The target was a bacterial phage ABA sandwich domain-containing protein, or possibly one domain of it. Its site spanned strands, helices and loops, and mixed aromatic and aliphatic side chains with many acidic ones.

Target sequence: MTNTPYSVWIEAEQWEQLWNEDDDNTGVVVRFEGGSEWMATFFTYQNIFSMAKKNEETGECLRGSYFWASEMILVRKVTRIDIEVVIKNLLADGTFESVFKLCED

Starting nanobody (VHH) sequence: EVQLVESGGGVVQPGGSLRLSCAASGFTFRRYVMEWVRQAPGKGPEWVSSISHFGVIKLYADSVKGRFTISRDNSKNTLYLQMNSLRPEDTALYYCARGTGKSFDDGEGSYDYSSQGTLVTVSS

This is the structural model for those sequences.
Amino acid sequence: MTNTPYSVWIEAEQWEQLWNEDDDNTGVVVRFEGGSEWMATFFTYQNIFSMAKKNEETGECLRGSYFWASEMILVRKVTRIDIEVVIKNLLADGTFESVFKLCED
Amino acid sequence: EVQLVESGGGVVQPGGSLRLSCAASGFTFRRYVMEWVRQAPGKGPEWVSSISHFGVIKLYADSVKGRFTISRDNSKNTLYLQMNSLRPEDTALYYCARGTGKSFDDGEGSYDYSSQGTLVTVSS
Repeated sequence: MTNTPYSVWIEAEQWEQLWNEDDDNTGVVVRFEGGSEWMATFFTYQNIFSMAKKNEETGECLRGSYFWASEMILVRKVTRIDIEVVIKNLLADGTFESVFKLCED
Repeated sequence: EVQLVESGGGVVQPGGSLRLSCAASGFTFRRYVMEWVRQAPGKGPEWVSSISHFGVIKLYADSVKGRFTISRDNSKNTLYLQMNSLRPEDTALYYCARGTGKSFDDGEGSYDYSSQGTLVTVSS
């Protein structure tokens, strides 16, 4: 249970784009009222394979032989609601700071 | 003030490689899409590549796909373009740009600020 207000910034919402809630990823920043910002990247399980396939085409990550990103969270669907529910749960069970990374300036 | 300063250009033989860097200041780098654009002599600007805010989603023009790799390091406020298997047709002034995100919607670049550019010459 958190008593610190926060806001959620979602990278994909900055595009005029149609993201696919079943097959996509997005960066997420949680900003607390005290000014700290914490970040992670949400991926659908399906999107890990889609990213590897794309990397095969572009040559990245040894043509898709591996995939990584900082602070990865895997979800069944990636919508604002799904993201916010995960954030609330991680805050409630005390694991948020183990999962998200503090942004340094 | 928004500043973008690129480096790494030069002369290279066909099949060679170069790595361009772009140092950003005056804005919160991690909150912006970034792009590379090039302009060959006598031609208009050509969008080359875009990279999303966190660097996970990358887009490439067909002419460079498989040969060029865009990347960014948000802790160093730096954008990169690794150019491999260079061809004479890649000869151009290359500049980095702060994107508006439009390329993720329609595959064309759109930016509000750009660097001065660094010349890349590929000649045998």

All structures and effects on binding described here were computed, not observed. Residues are numbered sequentially along each chain, not by an antibody scheme.

In the starting model, the binder's CDR1 lay by target W9 and E37, while CDR2 reached E11, W15, a strand surface including V29, M39 and F43, and E60. The binder's third loop met target W15, E16 and Q17. Each candidate carried one replacement in the binder and was compared with the working design, the best design up to that point.

## Candidate 1: V56I

V56I enlarged a CDR2 valine that rested against target F43. The candidate scored level with the working design and was not kept. Isoleucine touched target N25 and M51 as well as F43, so there appeared to be room for the extra methyl group but little reward for it.

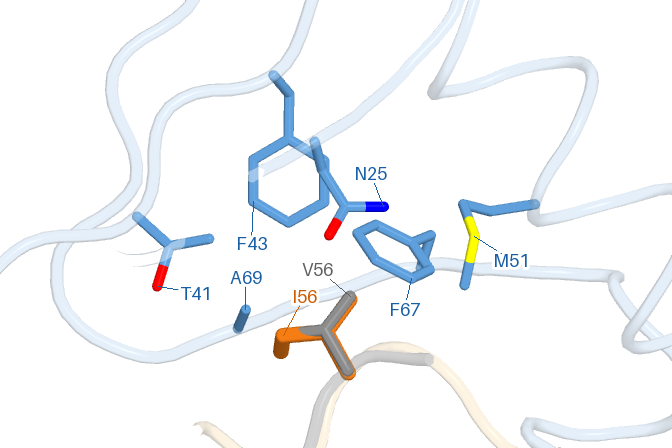
V56I near target N25, F43 and M51, with the old side chain in gray, the new one in orange and target residues in blue. The close-ups each come from a single predicted structure, whose polar contacts are dashed; only those that persist from model to model count as bonds in the text.

## Candidate 2: K58Y

K58Y put an aromatic ring in place of a CDR2 lysine that formed a salt bridge with target E60. The replacement was predicted to diminish binding and was dropped. The tyrosine could not be placed reliably, leaving loss of the charge pair only a tentative explanation.

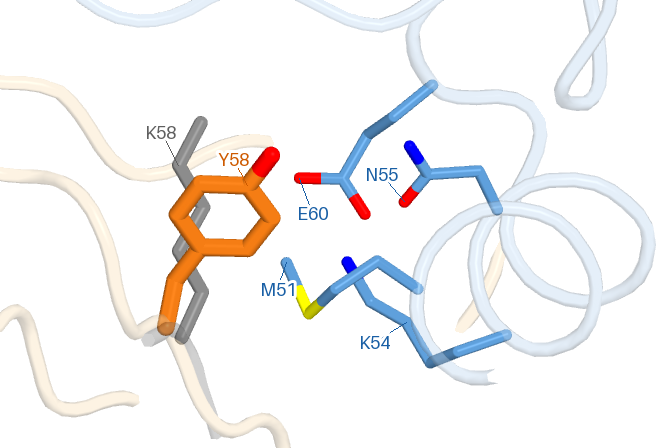
K58Y beside target M51, K54, N55 and E60.

## Candidate 3: I57N

I57N exchanged a CDR2 isoleucine, in contact with target W15 and N25, for a polar residue of similar size. It was expected to enhance affinity and entered the working design. Asparagine gave up the W15 contact and hydrogen-bonded to N25, whose amide was probably better served by a polar partner than by a hydrocarbon.

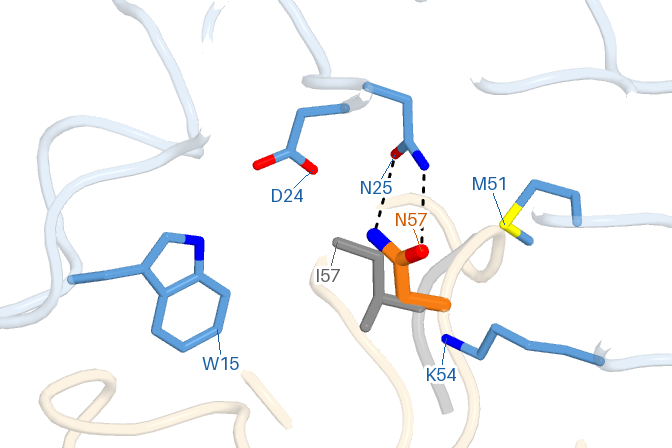
I57N with target W15, D24 and N25.

## Candidate 4: D105R

D105R reversed the charge of a third-loop aspartate that by then only grazed target Q17. By the model, this candidate was more likely to bind, and it became the working design. Arginine lay against target W15 and Q17 and formed a salt bridge with D24. Binder D106 and the backbone of binder K102 also gained hydrogen bonds to Q17, and binder S52 met W15. A long, positive side chain plausibly suited this acidic region better than a carboxylate.

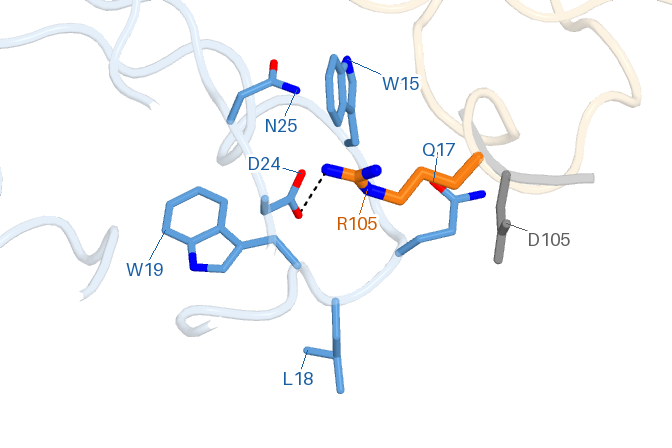
D105R among target W15, Q17 and D24.

## Candidate 5: R105V

R105V swapped that arginine, with its contacts to target W15, Q17 and D24, for a short, branched residue. The candidate scored below the working design, and arginine stayed. Valine still touched W15 and Q17, but the salt bridge disappeared, as did the hydrogen bonds from binder K102 and D106 to Q17. This suggested that nonpolar contact alone did not account for the arginine's contribution.

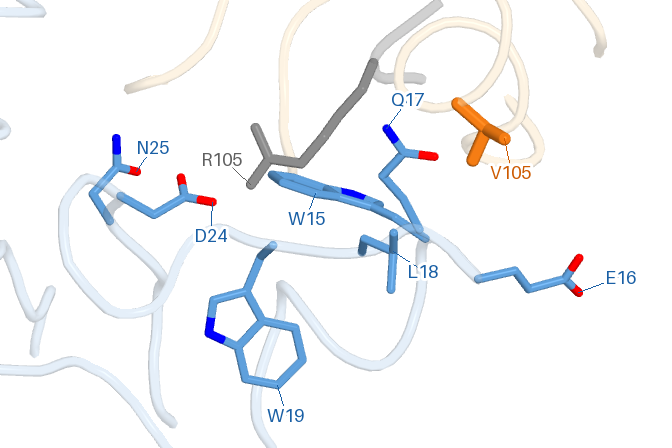
R105V near target W15, Q17 and D24.

## Candidate 6: F54L

F54L removed a CDR2 aromatic ring that covered target G27, V28, V29 and M39, at a position whose backbone hydrogen-bonded to target E11. Predicted binding was essentially unchanged, and phenylalanine was retained. Leucine preserved the backbone bond and the G27 and M39 contacts, while binder V56 picked up target T41. A smaller hydrophobic group therefore seemed sufficient on this strand surface.

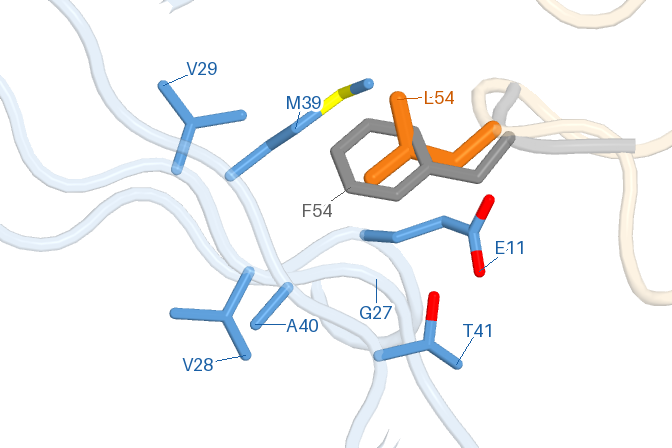
F54L with target E11, G27, V28, V29 and M39.

## Candidate 7: R31L

R31L neutralized a CDR1 arginine that leaned on target W9 and paired with target E37. The model found the candidate about as likely to bind as the working design, which stayed as it was. Leucine kept the W9 contact without the salt bridge, implying that this charge pair added little overall.

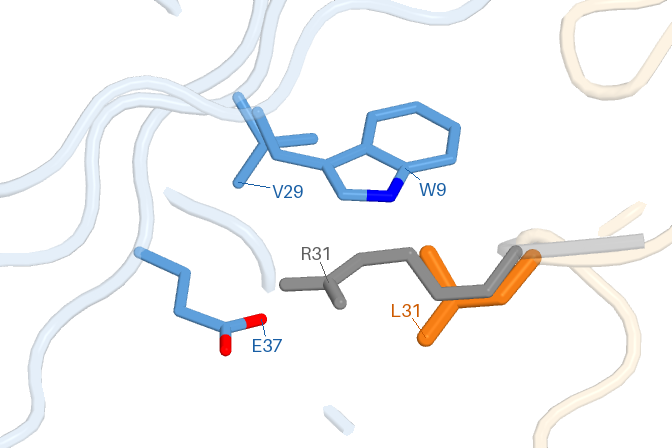
R31L beside target W9, V29 and E37.

## Candidate 8: K58Y

K58Y again replaced the lysine paired with target E60, now in a binder carrying N57 and R105. It was expected to reduce affinity and was not adopted. Tyrosine lay against target K54 and E60 and hydrogen-bonded to target N55. These contacts apparently did not make up for the lost polar interaction with the E60 carboxylate.

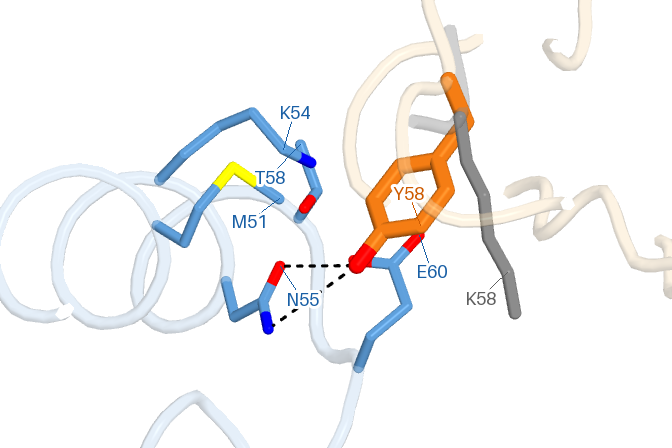
K58Y among target K54, N55, T58 and E60.

## Candidate 9: F104G

F104G deleted a third-loop side chain that sat against target W15. The result was less likely to bind, by the model, and was set aside. Glycine made no persistent target contact. Binder F54 also lost its backbone bond to target E11, and binder K102 and R105 lost their interactions with target Q17. The ring may have both covered W15 and steadied its neighbors, although the flexibility of glycine could also have contributed.

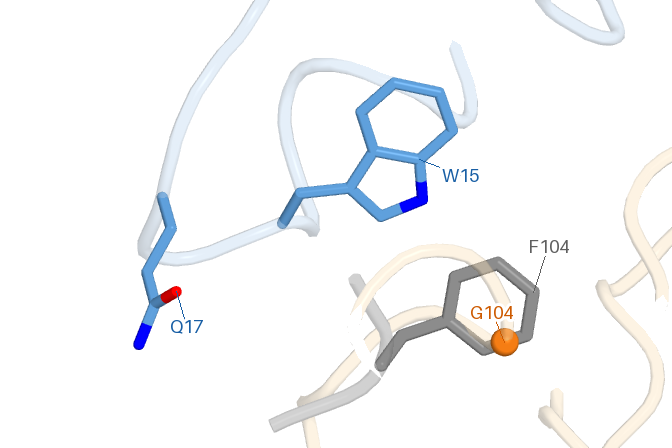
F104G with target W15 and Q17.

## Candidate 10: T100Y

T100Y introduced a large ring at a third-loop threonine that only brushed target Q14. A loss of affinity was predicted, so threonine remained. Tyrosine found no lasting partner on the target. Binder S52 and H53 lost contact with target W15, and the backbone bond from binder K102 to target Q17 was absent. The added bulk may have disturbed the neighboring loops while offering nothing in return.

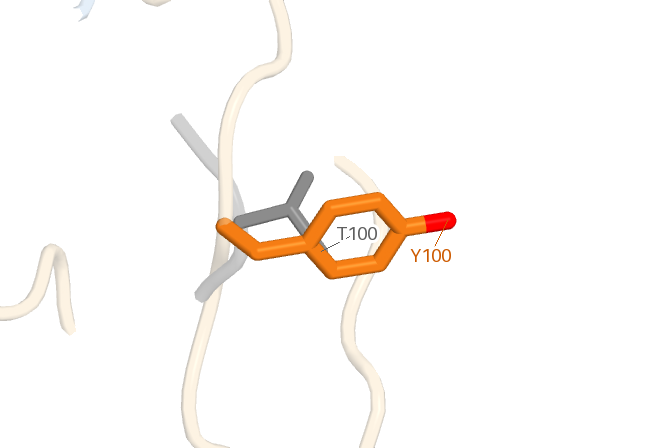
T100Y, with no target residue near enough to be drawn.

## Candidate 11: K58P

K58P substituted proline for the CDR2 lysine that bridged to target E60. This candidate scored far below the working design and was discarded. Proline made only glancing contact with target K54 and E60. Further away, binder R105 lost its hold on target W15 and D24, and binder K102 its backbone bond to target Q17. Proline restricts the backbone and lacks an amide hydrogen, so it probably altered how the binder sat as well as removing the charge.

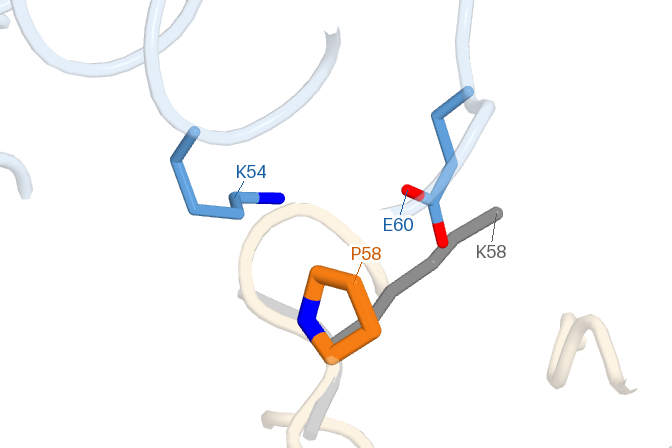
K58P near target K54 and E60.

## Candidate 12: K58R

K58R exchanged the same lysine, the partner of target E60, for another basic residue. No appreciable change in affinity was expected, and lysine was kept. Arginine formed the same salt bridge, suggesting that either positive group could serve.

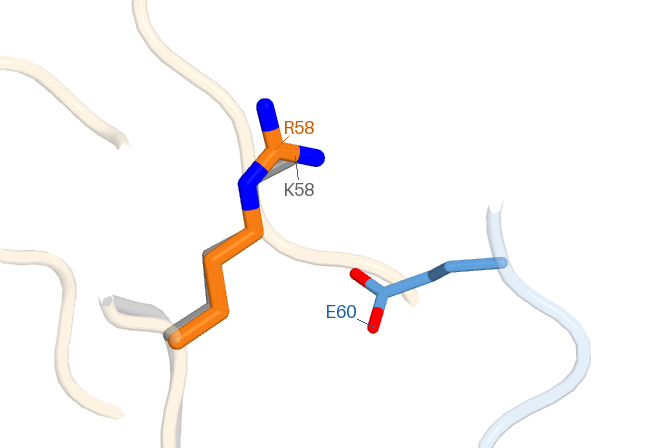
K58R beside target E60.

## Candidate 13: H53G

H53G stripped the side chain from a CDR2 histidine that touched target W9, E11 and W15 and hydrogen-bonded to E11 through both side chain and backbone. The replacement was predicted to boost binding and was carried forward. Glycine retained only the backbone bond. Around it, binder V33 gained contact with W15 and binder F54 with E11, while binder R30 traded its salt bridge with target E37 for contact with target M39. Removing the ring may have let the loops settle more closely on the target, outweighing the contacts lost.

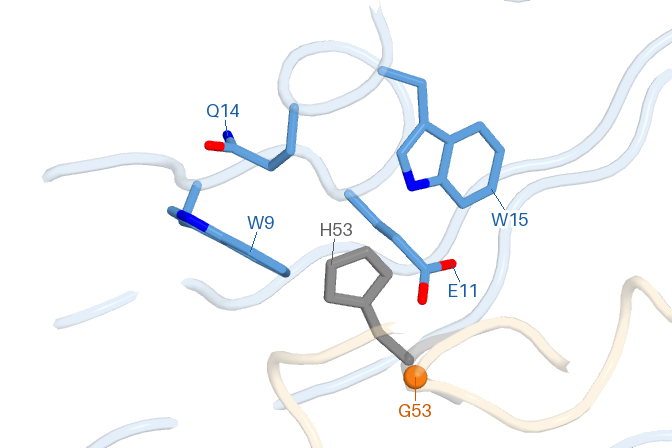
H53G among target W9, E11, Q14 and W15.

## Candidate 14: K58H

K58H placed a shorter, mostly neutral side chain where lysine paired with target E60. The candidate scored on a par with the working design and did not displace it. Histidine hydrogen-bonded to E60, which suggested that a direct polar bond could stand in for the full charge pair.

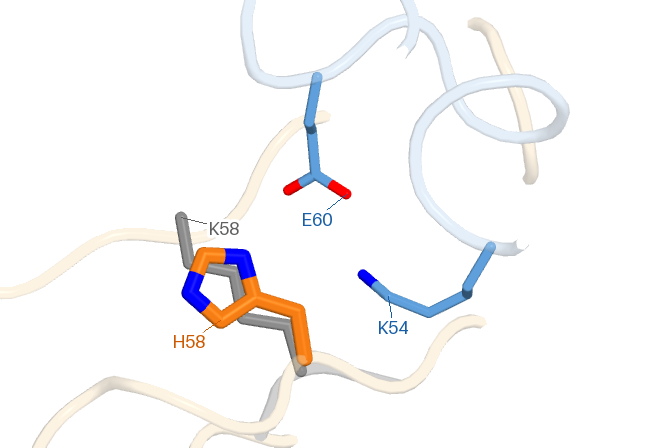
K58H with target K54 and E60.

## Candidate 15: R30N

R30N shortened a CDR1 arginine that now rested on target M39. It was predicted neither to boost nor to diminish binding appreciably, and arginine stayed. Asparagine only skimmed target E11 and M39, while binder R31 gained contact with target V29. The long side chain at position 30 thus appeared dispensable.

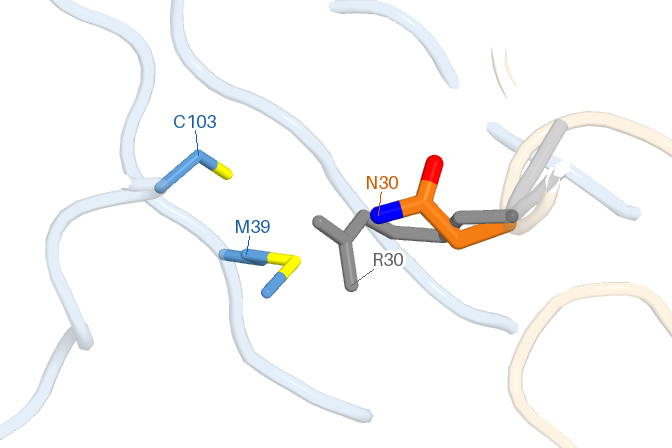
R30N near target M39 and C103.

## Candidate 16: K102L

K102L removed the charge from a third-loop lysine lying against target E16. Modelled affinity was about the same, and the replacement was not retained. Leucine still touched E16, and its backbone hydrogen-bonded to target Q17. The lysine had formed no salt bridge there, which may explain why its charge was not missed.

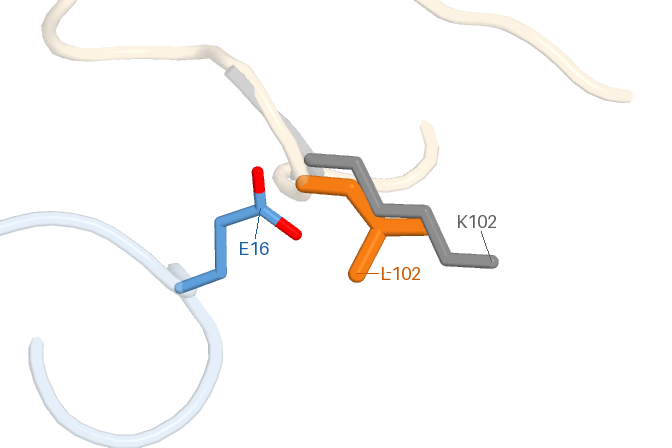
K102L beside target E16.

## The resulting design

The best design overall was candidate 13, which combined H53G, I57N and D105R. It scored far above the starting nanobody, and its interface was predicted with confidence.

Final sequence: EVQLVESGGGVVQPGGSLRLSCAASGFTFRRYVMEWVRQAPGKGPEWVSSISGFGVNKLYADSVKGRFTISRDNSKNTLYLQMNSLRPEDTALYYCARGTGKSFRDGEGSYDYSSQGTLVTVSS

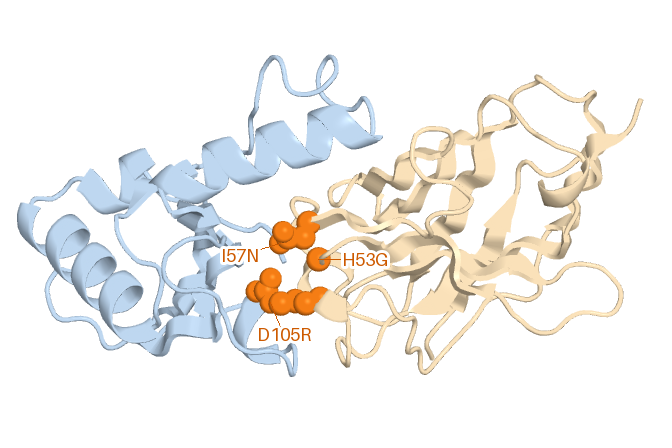
The whole final complex, with the target in pale blue, the binder in pale orange and the side chains that differ from the start as orange spheres.

The predictions favored a binder that surrounded target W15 with close contacts and offered matching partners to nearby polar residues, chiefly through CDR2 and the third loop. In CDR2, this meant glycine rather than histidine at 53, a hydrophobic phenylalanine or leucine at 54 over target G27 and M39, valine or isoleucine at 56 against target F43, and asparagine at 57 to pair with target N25. Binder position 58 called for a side chain that bonded directly to target E60, as lysine, arginine and histidine did. In the third loop, the models preferred phenylalanine at 104 against target W15 and arginine at 105 reaching target D24.

Binder positions 30, 31 and 102 each tolerated a neutral replacement. The predictions argued against tyrosine at 100, glycine at 104, valine or aspartate at 105, tyrosine at 58 and, most strongly, proline at 58.